# Side-chain swaps in an antibody against an ESX-1 secretion-associated protein

An arginine, with its long flexible stem and charged tip, offers a binder both a surface to lie against and a charge to pair with. One sits among lysines, histidines and a tyrosine on a helical face of our target, an ESX-1 secretion-associated protein from Mycobacterium.

Target sequence, possibly one domain of the protein: MYTDAALEQAVAEFAELDRVERIGETRGHLLTHLSDAVKALHKAASSLEQLRSNTVYDVEFVDGRDGRDVATFLDDSIRNTRAAYAVAHAVIDRETP

Starting antibody Fv: VH: QVQLQESGPGLVKPSQTLSLTCTVSAYSITNYAYWNWIRQHPGKGLEWIGYINYRGSTNYNPSLKSRVTISRDTSKNQFSLKLSSVTAADTAVYYCARIQPPIPFDSWGQGTTLTVSS VL: DIQMTQSPSSLSASVGDRVTITCRASQNIGDKLAWYQQKPGKVPKPLIYSADVLLSGVPSRFSGSGSGTDFTLTISSLQPEDVATYFCHQYSSEPYTFGAGTKLELK

This is the structural model for those sequences.
């Protein structure tokens, strides 16, 4: 015979299983999005390199201060995004035996 | 930024144990990464030997697993390869290399040549 | 183990030529494929990961394509400094495996 307390316990246990599943899915999305961000930043860096190698290239853009700033910020962004990925992965691994 | 450097003997006799060490600079081996050994036989392609990761867990190529041990010394920021019972078939250039996902093998050592000869 | 079949094993081309190197995986690896350049006496240098993403500092004449089992590295206009051996590498599953390499030479 189920009591009101037994029913409430079963509902709470189901809610906990669902919560754990949602956390796992959200962790996966975080890692996927950070990985995609690193790829996008590398593609941006490739576009900048294409501008540098084009024979009709705008020398003031890449050789000037603004062009050097773009390259520097891209390199920094890649490094920081990879660091974010590494930290996120390490935290997830620490919480998973 | 991260730099890897192999060290070890250039020559080992058959049946001995090969021992190589990789010294890592500018990145702690306990931070998220996988620390790999890869070898390249004369005139051939590359063969993955195995890794030790940032938590100390190892995984080895099944073709070599019975002879391979990879270990680390976190106080020296080093990881090492031991390959037992070597033969002439183990003559190769040995590299250490890092994987920091999502990018595979993003940093390589210079490689060290090992010759197995009597 | 996932076998990586790389072709051709060698080729000769002239400066300015479009060069194509292929790599086939024995099973689906998604986009988990990288390309490396190795010059004689040097360490492998990563060029491309995730099938089509160039690493920083890689010249834009290099490109990659493919997914699943069939992959291609293309050099749009060969330069003298591109003389090297090129390897593909799958990192979808362990053990990690490499193609046998393609030796690219100038005519």
């Amino acid at each position: 015979m189920y009591t009101d307390a037994a029913l409430e316990q079963a509902v709470a246990e189901f809610a906990e299983l669902d919560r754990v599943e949602r956390i796992g899915e959200t962790r996966g999305h975080l890692l996927t999005h950070l990985s995609d961000a690193v790829k996008a930043l590398h593609k941006a860096a490739s576009s900048l390199e294409q501008l540098r190698s084009n024979t009709v290239y705008d020398v003031e853009f890449v050789d000037g201060r603004d062009g050097r700033d773009v390259a520097t910020f891209l390199d920094d962004s890649i490094r920081n995004t990879r660091a974010a990925y590494a930290v996120a992965h390490a935290v997830i691994d620490r919480e998973t035996p | 930024q991260v730099q890897l450097q192999e060290s070890g003997p250039g020559l080992v006799k058959p049946s001995q144990t090969l021992s190589l060490t990789c010294t890592v600079s500018a990145y702690s081996i306990t931070n998220y990464a996988y620390w790999n050994w890869i070898r390249q036989h004369p005139g051939k392609g590359l063969e993955w030997i195995g890794y030790i990761n940032y938590r100390g867990s190892t995984n080895y190529n099944p073709s070599l697993k019975s002879r391979v041990t990879i270990s680390r010394d976190t106080s020296k920021n080093q990881f090492s390869l031991k390959l037992s019972s070597v033969t002439a078939a183990d003559t190769a250039v040995y590299y250490c290399a890092r994987i920091q996902p999502p990018i595979p093998f993003d940093s390589w050592g210079q490689g060290t040549t090992l010759t197995v000869s009597s | 183990d996932i076998q990586m079949t790389q072709s051709p094993s060698s080729l000769s081309a002239s400066v300015g030529d479009r060069v194509t190197i292929t790599c086939r995986a024995s099973q689906n690896i998604g986009d988990k494929l990288a390309w490396y350049q190795q010059k004689p006496g040097k360490v492998p240098k990563p060029l491309i990961y995730s099938a089509d993403v160039l690493l920083s500092g890689v010249p834009s004449r290099f490109s990659g394509s493919g997914s699943g089992t069939d992959f291609t590295l293309t050099i749009s206009s060969l330069q003298p400094e591109d003389v090297a051996t090129y390897f593909c590498h799958q990192y979808s599953s362990e053990p990690y495996t490499f193609g046998a390499g393609t030796k690219l030479e100038l005519k």

Numbering runs sequentially along each chain, without an antibody numbering scheme. All structures and binding outcomes here are predictions, untested by experiment. Each step modifies the best design so far, called the reference.

## Step 1: light-chain D to E at position 52

The starting design has no reliable placement on the target, so this CDR-L2 aspartate has no assignable contacts. Computed binding holds level, and the reference stays. The longer acid leaves the placement just as uncertain.

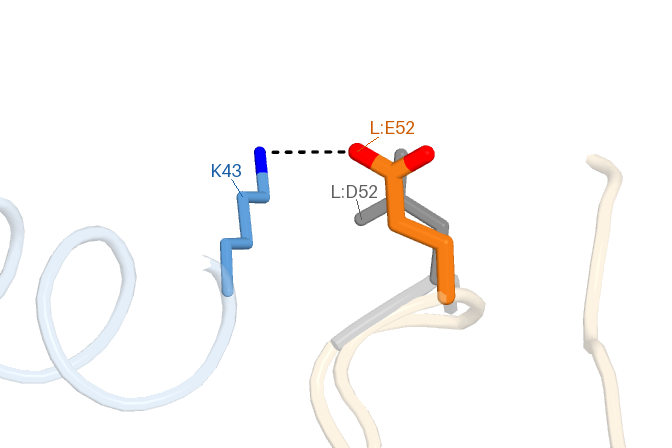
Light-chain D to E at position 52 near target K43, with the old side chain gray, the new one orange and target residues blue. These views use one predicted model apiece and draw its polar contacts as dashes; the text goes by what most predictions agree on, which may be fewer bonds.

## Step 2: heavy-chain P to A at position 102 and D to T at position 106

Neither CDR-H3 residue has known partners yet. Computed binding goes down, and both swaps are dropped. The loop loses a rigid ring and a charge, but there is still no dependable complex to explain the result.

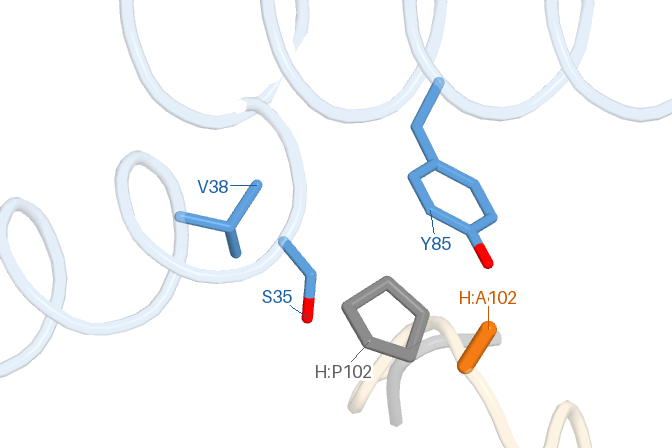
Heavy-chain P to A at position 102, with target S35, V38 and Y85.

## Step 3: heavy-chain P to K at position 101

This neighboring proline also lacks assignable contacts. Computed binding goes up, and K101 joins the reference. The antibody now has a defined placement, with the lysine against target Y85. Its hydrocarbon stem may suit the aromatic ring, or removing proline may free the loop to fit.

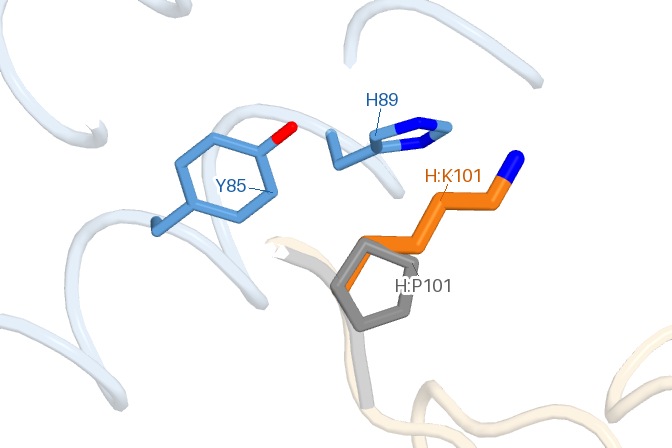
Heavy-chain P to K at position 101, with target Y85 and H89.

## Step 4: heavy-chain I to L at position 103 and D to E at position 106

I103 rests on target R82, while D106 forms a salt bridge to it. Computed binding goes up, and both swaps are kept.

The new residues keep those roles. Elsewhere, heavy-chain Y32 and Y34 engage target H89, and light-chain D52 pairs with target K43. Target R82 loses a hydrogen bond from heavy-chain Q100 but escapes the nearby positive charge of heavy-chain R98. The interface seems to settle better, though this step cannot separate the swaps.

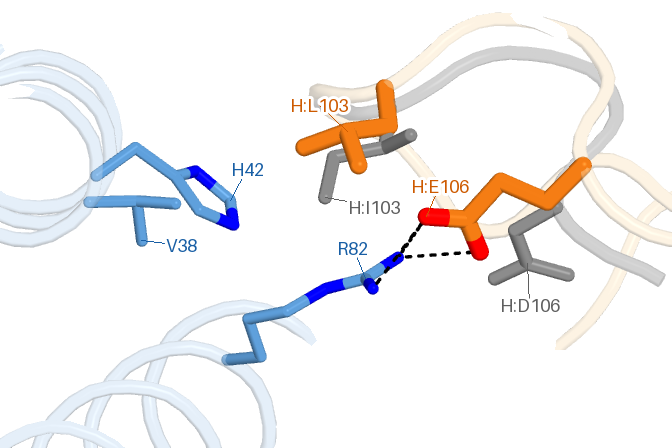
Heavy-chain I to L at position 103 and D to E at position 106, with target V38, H42 and R82.

## Step 5: heavy-chain N to G at position 31, light-chain L to F at position 55

N31 in CDR-H1 has no lasting target contact, and L55 in CDR-L2 only grazes target H42. With the pair, computed binding goes up, so both carry forward. Neither new residue touches the target consistently, leaving the gain unexplained by contacts.

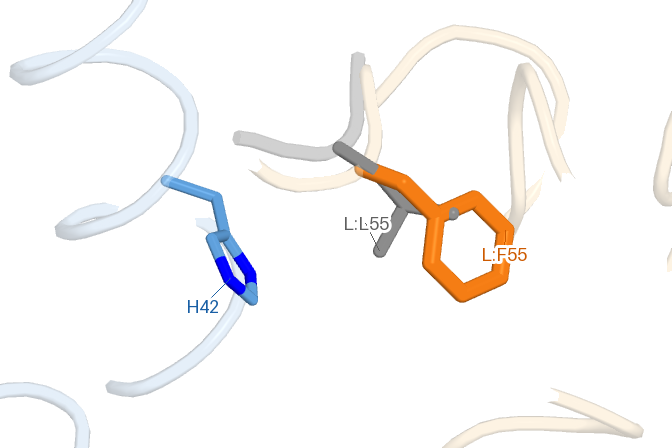
Light-chain L to F at position 55, with target H42.

## Step 6: heavy-chain Y to N at position 54 and L to Y at position 103

Y54 in CDR-H2 covers target A90 and hydrogen-bonds to target D93, while L103 lies against target R82. Computed binding goes down sharply, and the reference stands.

Y103 reaches target V38 and H42 as well as R82, but N54 holds nothing steadily, and heavy-chain Y34 and R55 lose packing. Losing the tyrosine at one position and adding bulk at the other could each contribute.

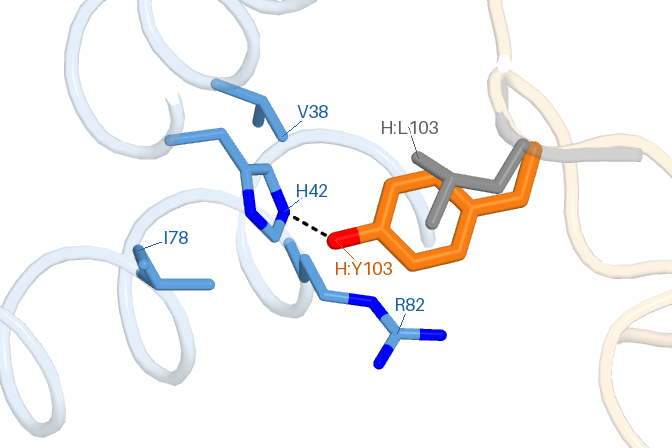
Heavy-chain L to Y at position 103, with target V38, H42, I78 and R82.

## Step 7: heavy-chain L to F at position 103

Here only the leucine on target R82 changes. Computed binding goes down, so leucine stays. The ring adds contacts with target V38 and H42, but heavy-chain K101 leaves target Y85, and heavy-chain Q100 trades its backbone hydrogen bond to R82 for a side-chain one. The ring probably gains its contacts by displacing the loop.

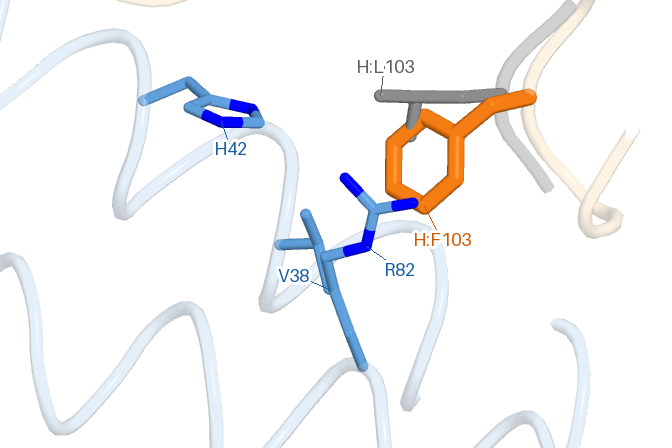
Heavy-chain L to F at position 103, with target V38, H42 and R82.

## Step 8: heavy-chain L to E at position 103

An acid replaces the leucine lying along target R82. Computed binding goes down steeply, and the swap is discarded. E103 forms a salt bridge to R82, but heavy-chain E106 loses its own. The acids apparently compete for one partner, so nonpolar packing is sacrificed for no extra pairing.

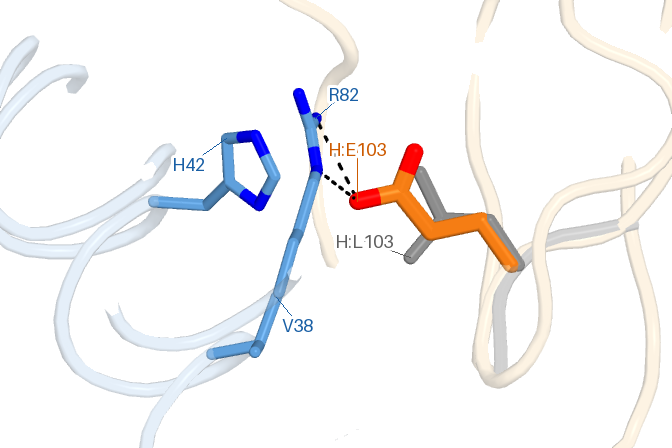
Heavy-chain L to E at position 103, with target V38, H42 and R82.

## Step 9: heavy-chain N to D at position 53

This CDR-H2 asparagine has no stable partner on the target. Computed binding is essentially unchanged, and N53 remains. The aspartate finds no partner either, and heavy-chain R55 loses a hydrogen bond to the backbone of target D93 at little apparent cost.

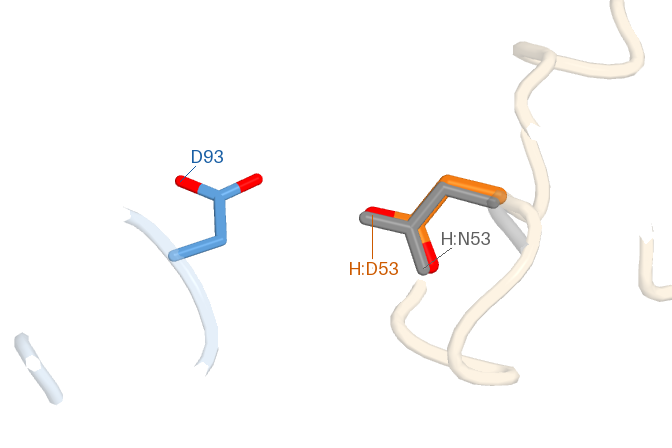
Heavy-chain N to D at position 53, with target D93.

## Step 10: heavy-chain L to I at position 103

The leucine against target R82 reverts to its starting identity. Computed binding stays about level, and the reference keeps leucine. Isoleucine also rests on R82, although heavy-chain K101 slips off target Y85. The two isomers look interchangeable, suggesting that heavy-chain E106 supplies the gain in step 4.

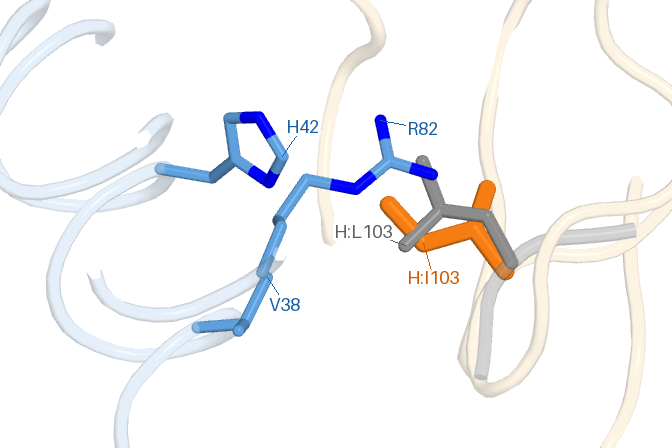
Heavy-chain L to I at position 103, with target V38, H42 and R82.

## Step 11: heavy-chain P to L at position 102 and L to T at position 103

P102 nestles against target S35 and Y85, next to L103 on target R82. Computed binding goes down a long way, and neither swap survives.

L102 adds target V38, but T103 merely brushes R82. Heavy-chain Q100 loses its backbone hydrogen bond to R82, and heavy-chain K101 leaves Y85. A looser loop and poorer cover for the arginine are both plausible causes.

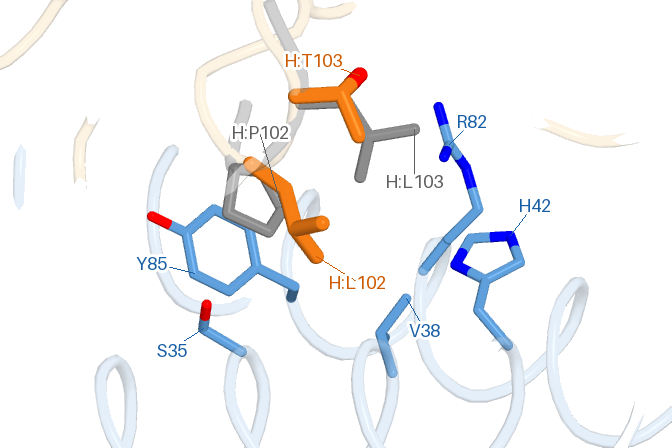
Heavy-chain P to L at position 102 and L to T at position 103, with target S35, V38, R82 and Y85.

## Step 12: heavy-chain P to L at position 102, light-chain V to Q at position 53

P102 touches target S35 and Y85, while V53 in CDR-L2 sits among target K39, H42 and K43. Computed binding goes down heavily, leaving the reference in place. The variant cannot be placed reliably. It may miss the proline's stiffness, the valine's compact nonpolar surface, or both.

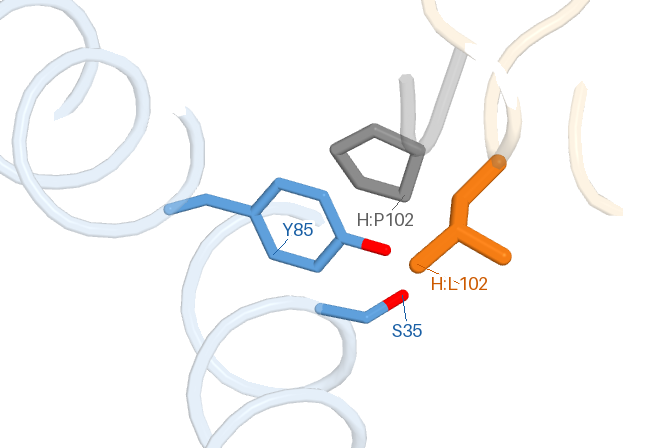
Heavy-chain P to L at position 102, laid onto the reference pose, with target S35 and Y85.

## Step 13: heavy-chain L to F at position 103, light-chain S to E at position 50

L103 meets target R82, and S50 in CDR-L2 touches and hydrogen-bonds to target K39. Computed binding goes down sharply, and the pair is dropped.

E50 forms a salt bridge to K39, and F103 spreads onto target S35 and V38, but heavy-chain Y34 and K101 lose their packing. Since phenylalanine alone costs less, the glutamate may add harm despite its complementary charge.

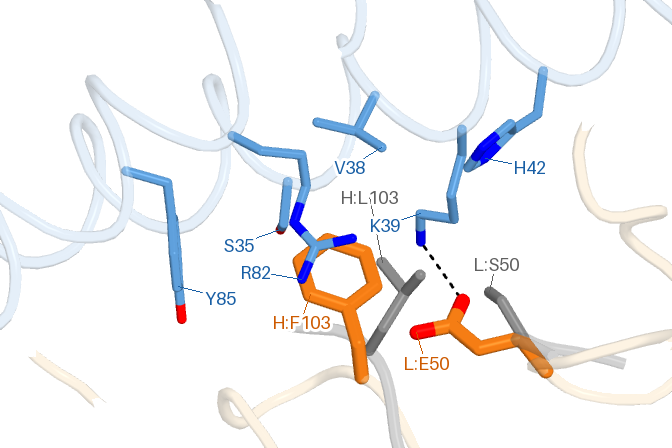
Heavy-chain L to F at position 103 and light-chain S to E at position 50, with target S35, V38, K39 and R82.

## Step 14: heavy-chain Y to G at position 32 and I to S at position 99

Y32 in CDR-H1 lies over target A86 and H89 and hydrogen-bonds to the histidine; I99 in CDR-H3 has no persistent target contact. Computed binding goes down greatly, and the reference holds. No trustworthy placement remains. The missing ring is an obvious suspect, but I99 may also support its loop from within.

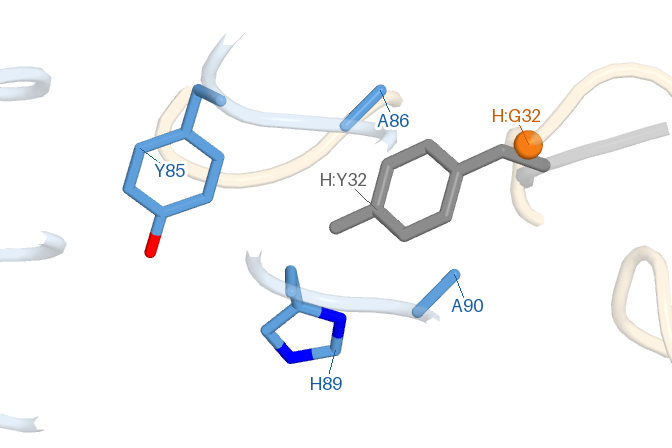
Heavy-chain Y to G at position 32, with target Y85, A86, H89 and A90.

## Step 15: light-chain D to Y at position 52

D52 forms a salt bridge with target K43. Computed binding goes down steeply, so aspartate stays. The variant has no dependable placement, suggesting that a bulky neutral ring cannot stand in for an acid beside this lysine.

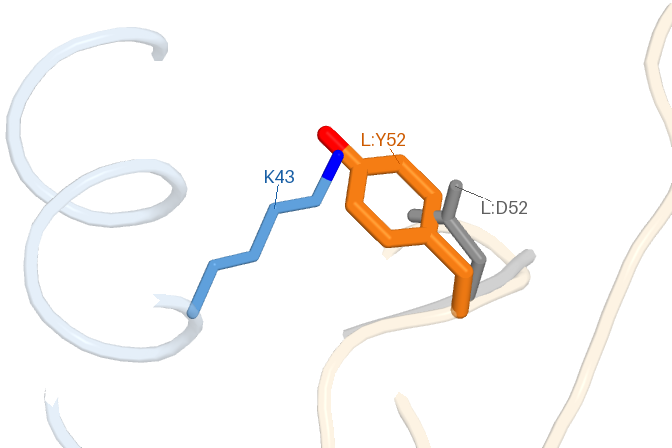
Light-chain D to Y at position 52, laid onto the reference pose, with target K43.

## Step 16: heavy-chain P to V at position 102, light-chain V to I at position 53

P102 rests on target S35 and Y85, and V53 on target K39, H42 and K43. Computed binding goes down by a wide margin, and both swaps are rejected.

The replacements retain those partners, yet light-chain D52 loses its salt bridge, heavy-chain K101 leaves Y85, and heavy-chain R98 brings its like charge close to target R82. Even modest shape changes seem to disturb neighboring interactions.

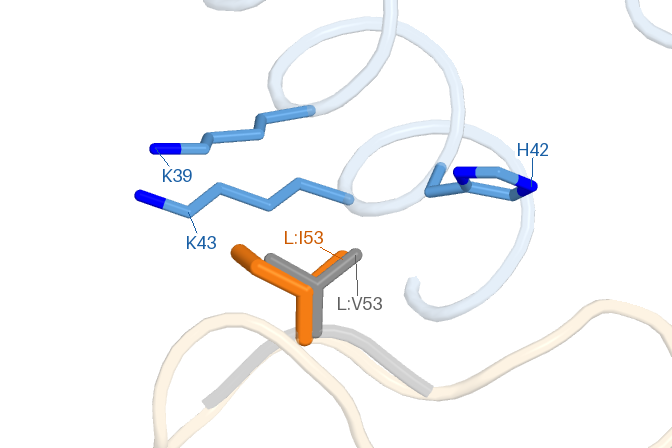
Light-chain V to I at position 53, with target K39, H42 and K43.

## Step 17: heavy-chain L to H at position 103, light-chain V to Y at position 53

L103 contacts target R82, while V53 contacts target K39, H42 and K43. Computed binding goes down severely, and the reference is unchanged. The antibody docks differently, with H103 at target Y85 and H89, and Y53 at target S35, V38 and K39. One or both rings probably fit the earlier arrangement poorly.

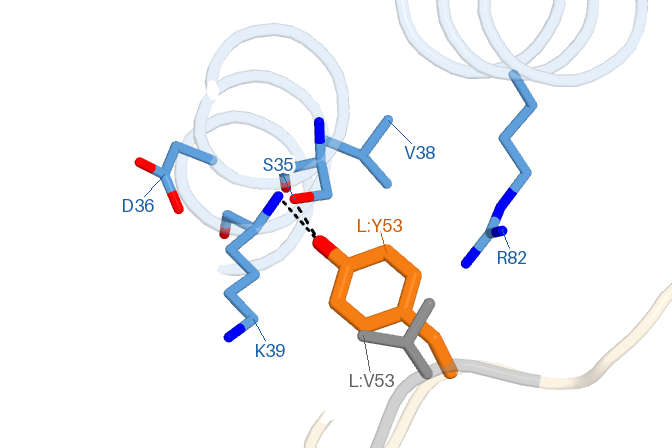
Light-chain V to Y at position 53, with the old binder laid onto the new pose near target S35, V38 and K39.

## The resulting design

The best design is the reference from step 5. It carries heavy-chain G31, K101, L103 and E106, plus light-chain F55. Its computed binding is far above the start, and its interface is predicted with moderate confidence.

Final sequence: VH: QVQLQESGPGLVKPSQTLSLTCTVSAYSITGYAYWNWIRQHPGKGLEWIGYINYRGSTNYNPSLKSRVTISRDTSKNQFSLKLSSVTAADTAVYYCARIQKPLPFESWGQGTTLTVSS VL: DIQMTQSPSSLSASVGDRVTITCRASQNIGDKLAWYQQKPGKVPKPLIYSADVLFSGVPSRFSGSGSGTDFTLTISSLQPEDVATYFCHQYSSEPYTFGAGTKLELK

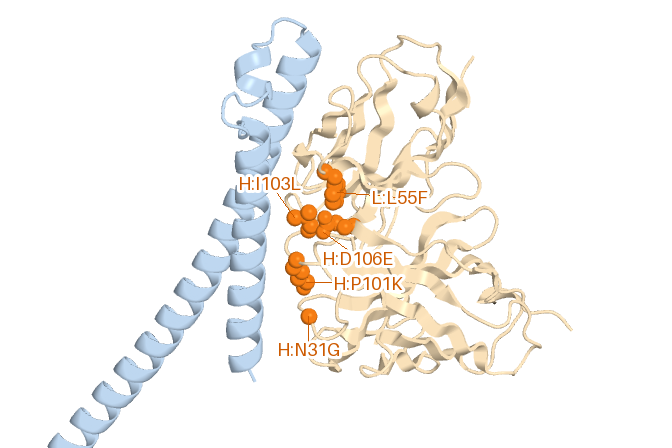
The final complex, with the target pale blue, the binder pale orange and side chains that differ from the start as orange spheres.

## What this target wants

Around target R82, the predictions favor a medium-sized aliphatic residue, leucine or isoleucine, at heavy-chain 103 and glutamate at 106. Beside target Y85, they favor heavy-chain K101 and P102, although that proline is only ever replaced alongside another swap. Heavy-chain tyrosines 32, 34 and 54 cover target A86, H89 and A90, while heavy-chain R55 pairs with target D93.

At target K39, H42 and K43, the favored design offers light-chain acids at 31 and 52, tyrosine at 49, a small serine at 50 and a compact valine at 53.

The predictions argue against an aromatic ring or an acid at heavy-chain 103 and against tyrosine at light-chain 52. They also suggest judging any new contact by what its neighbors lose.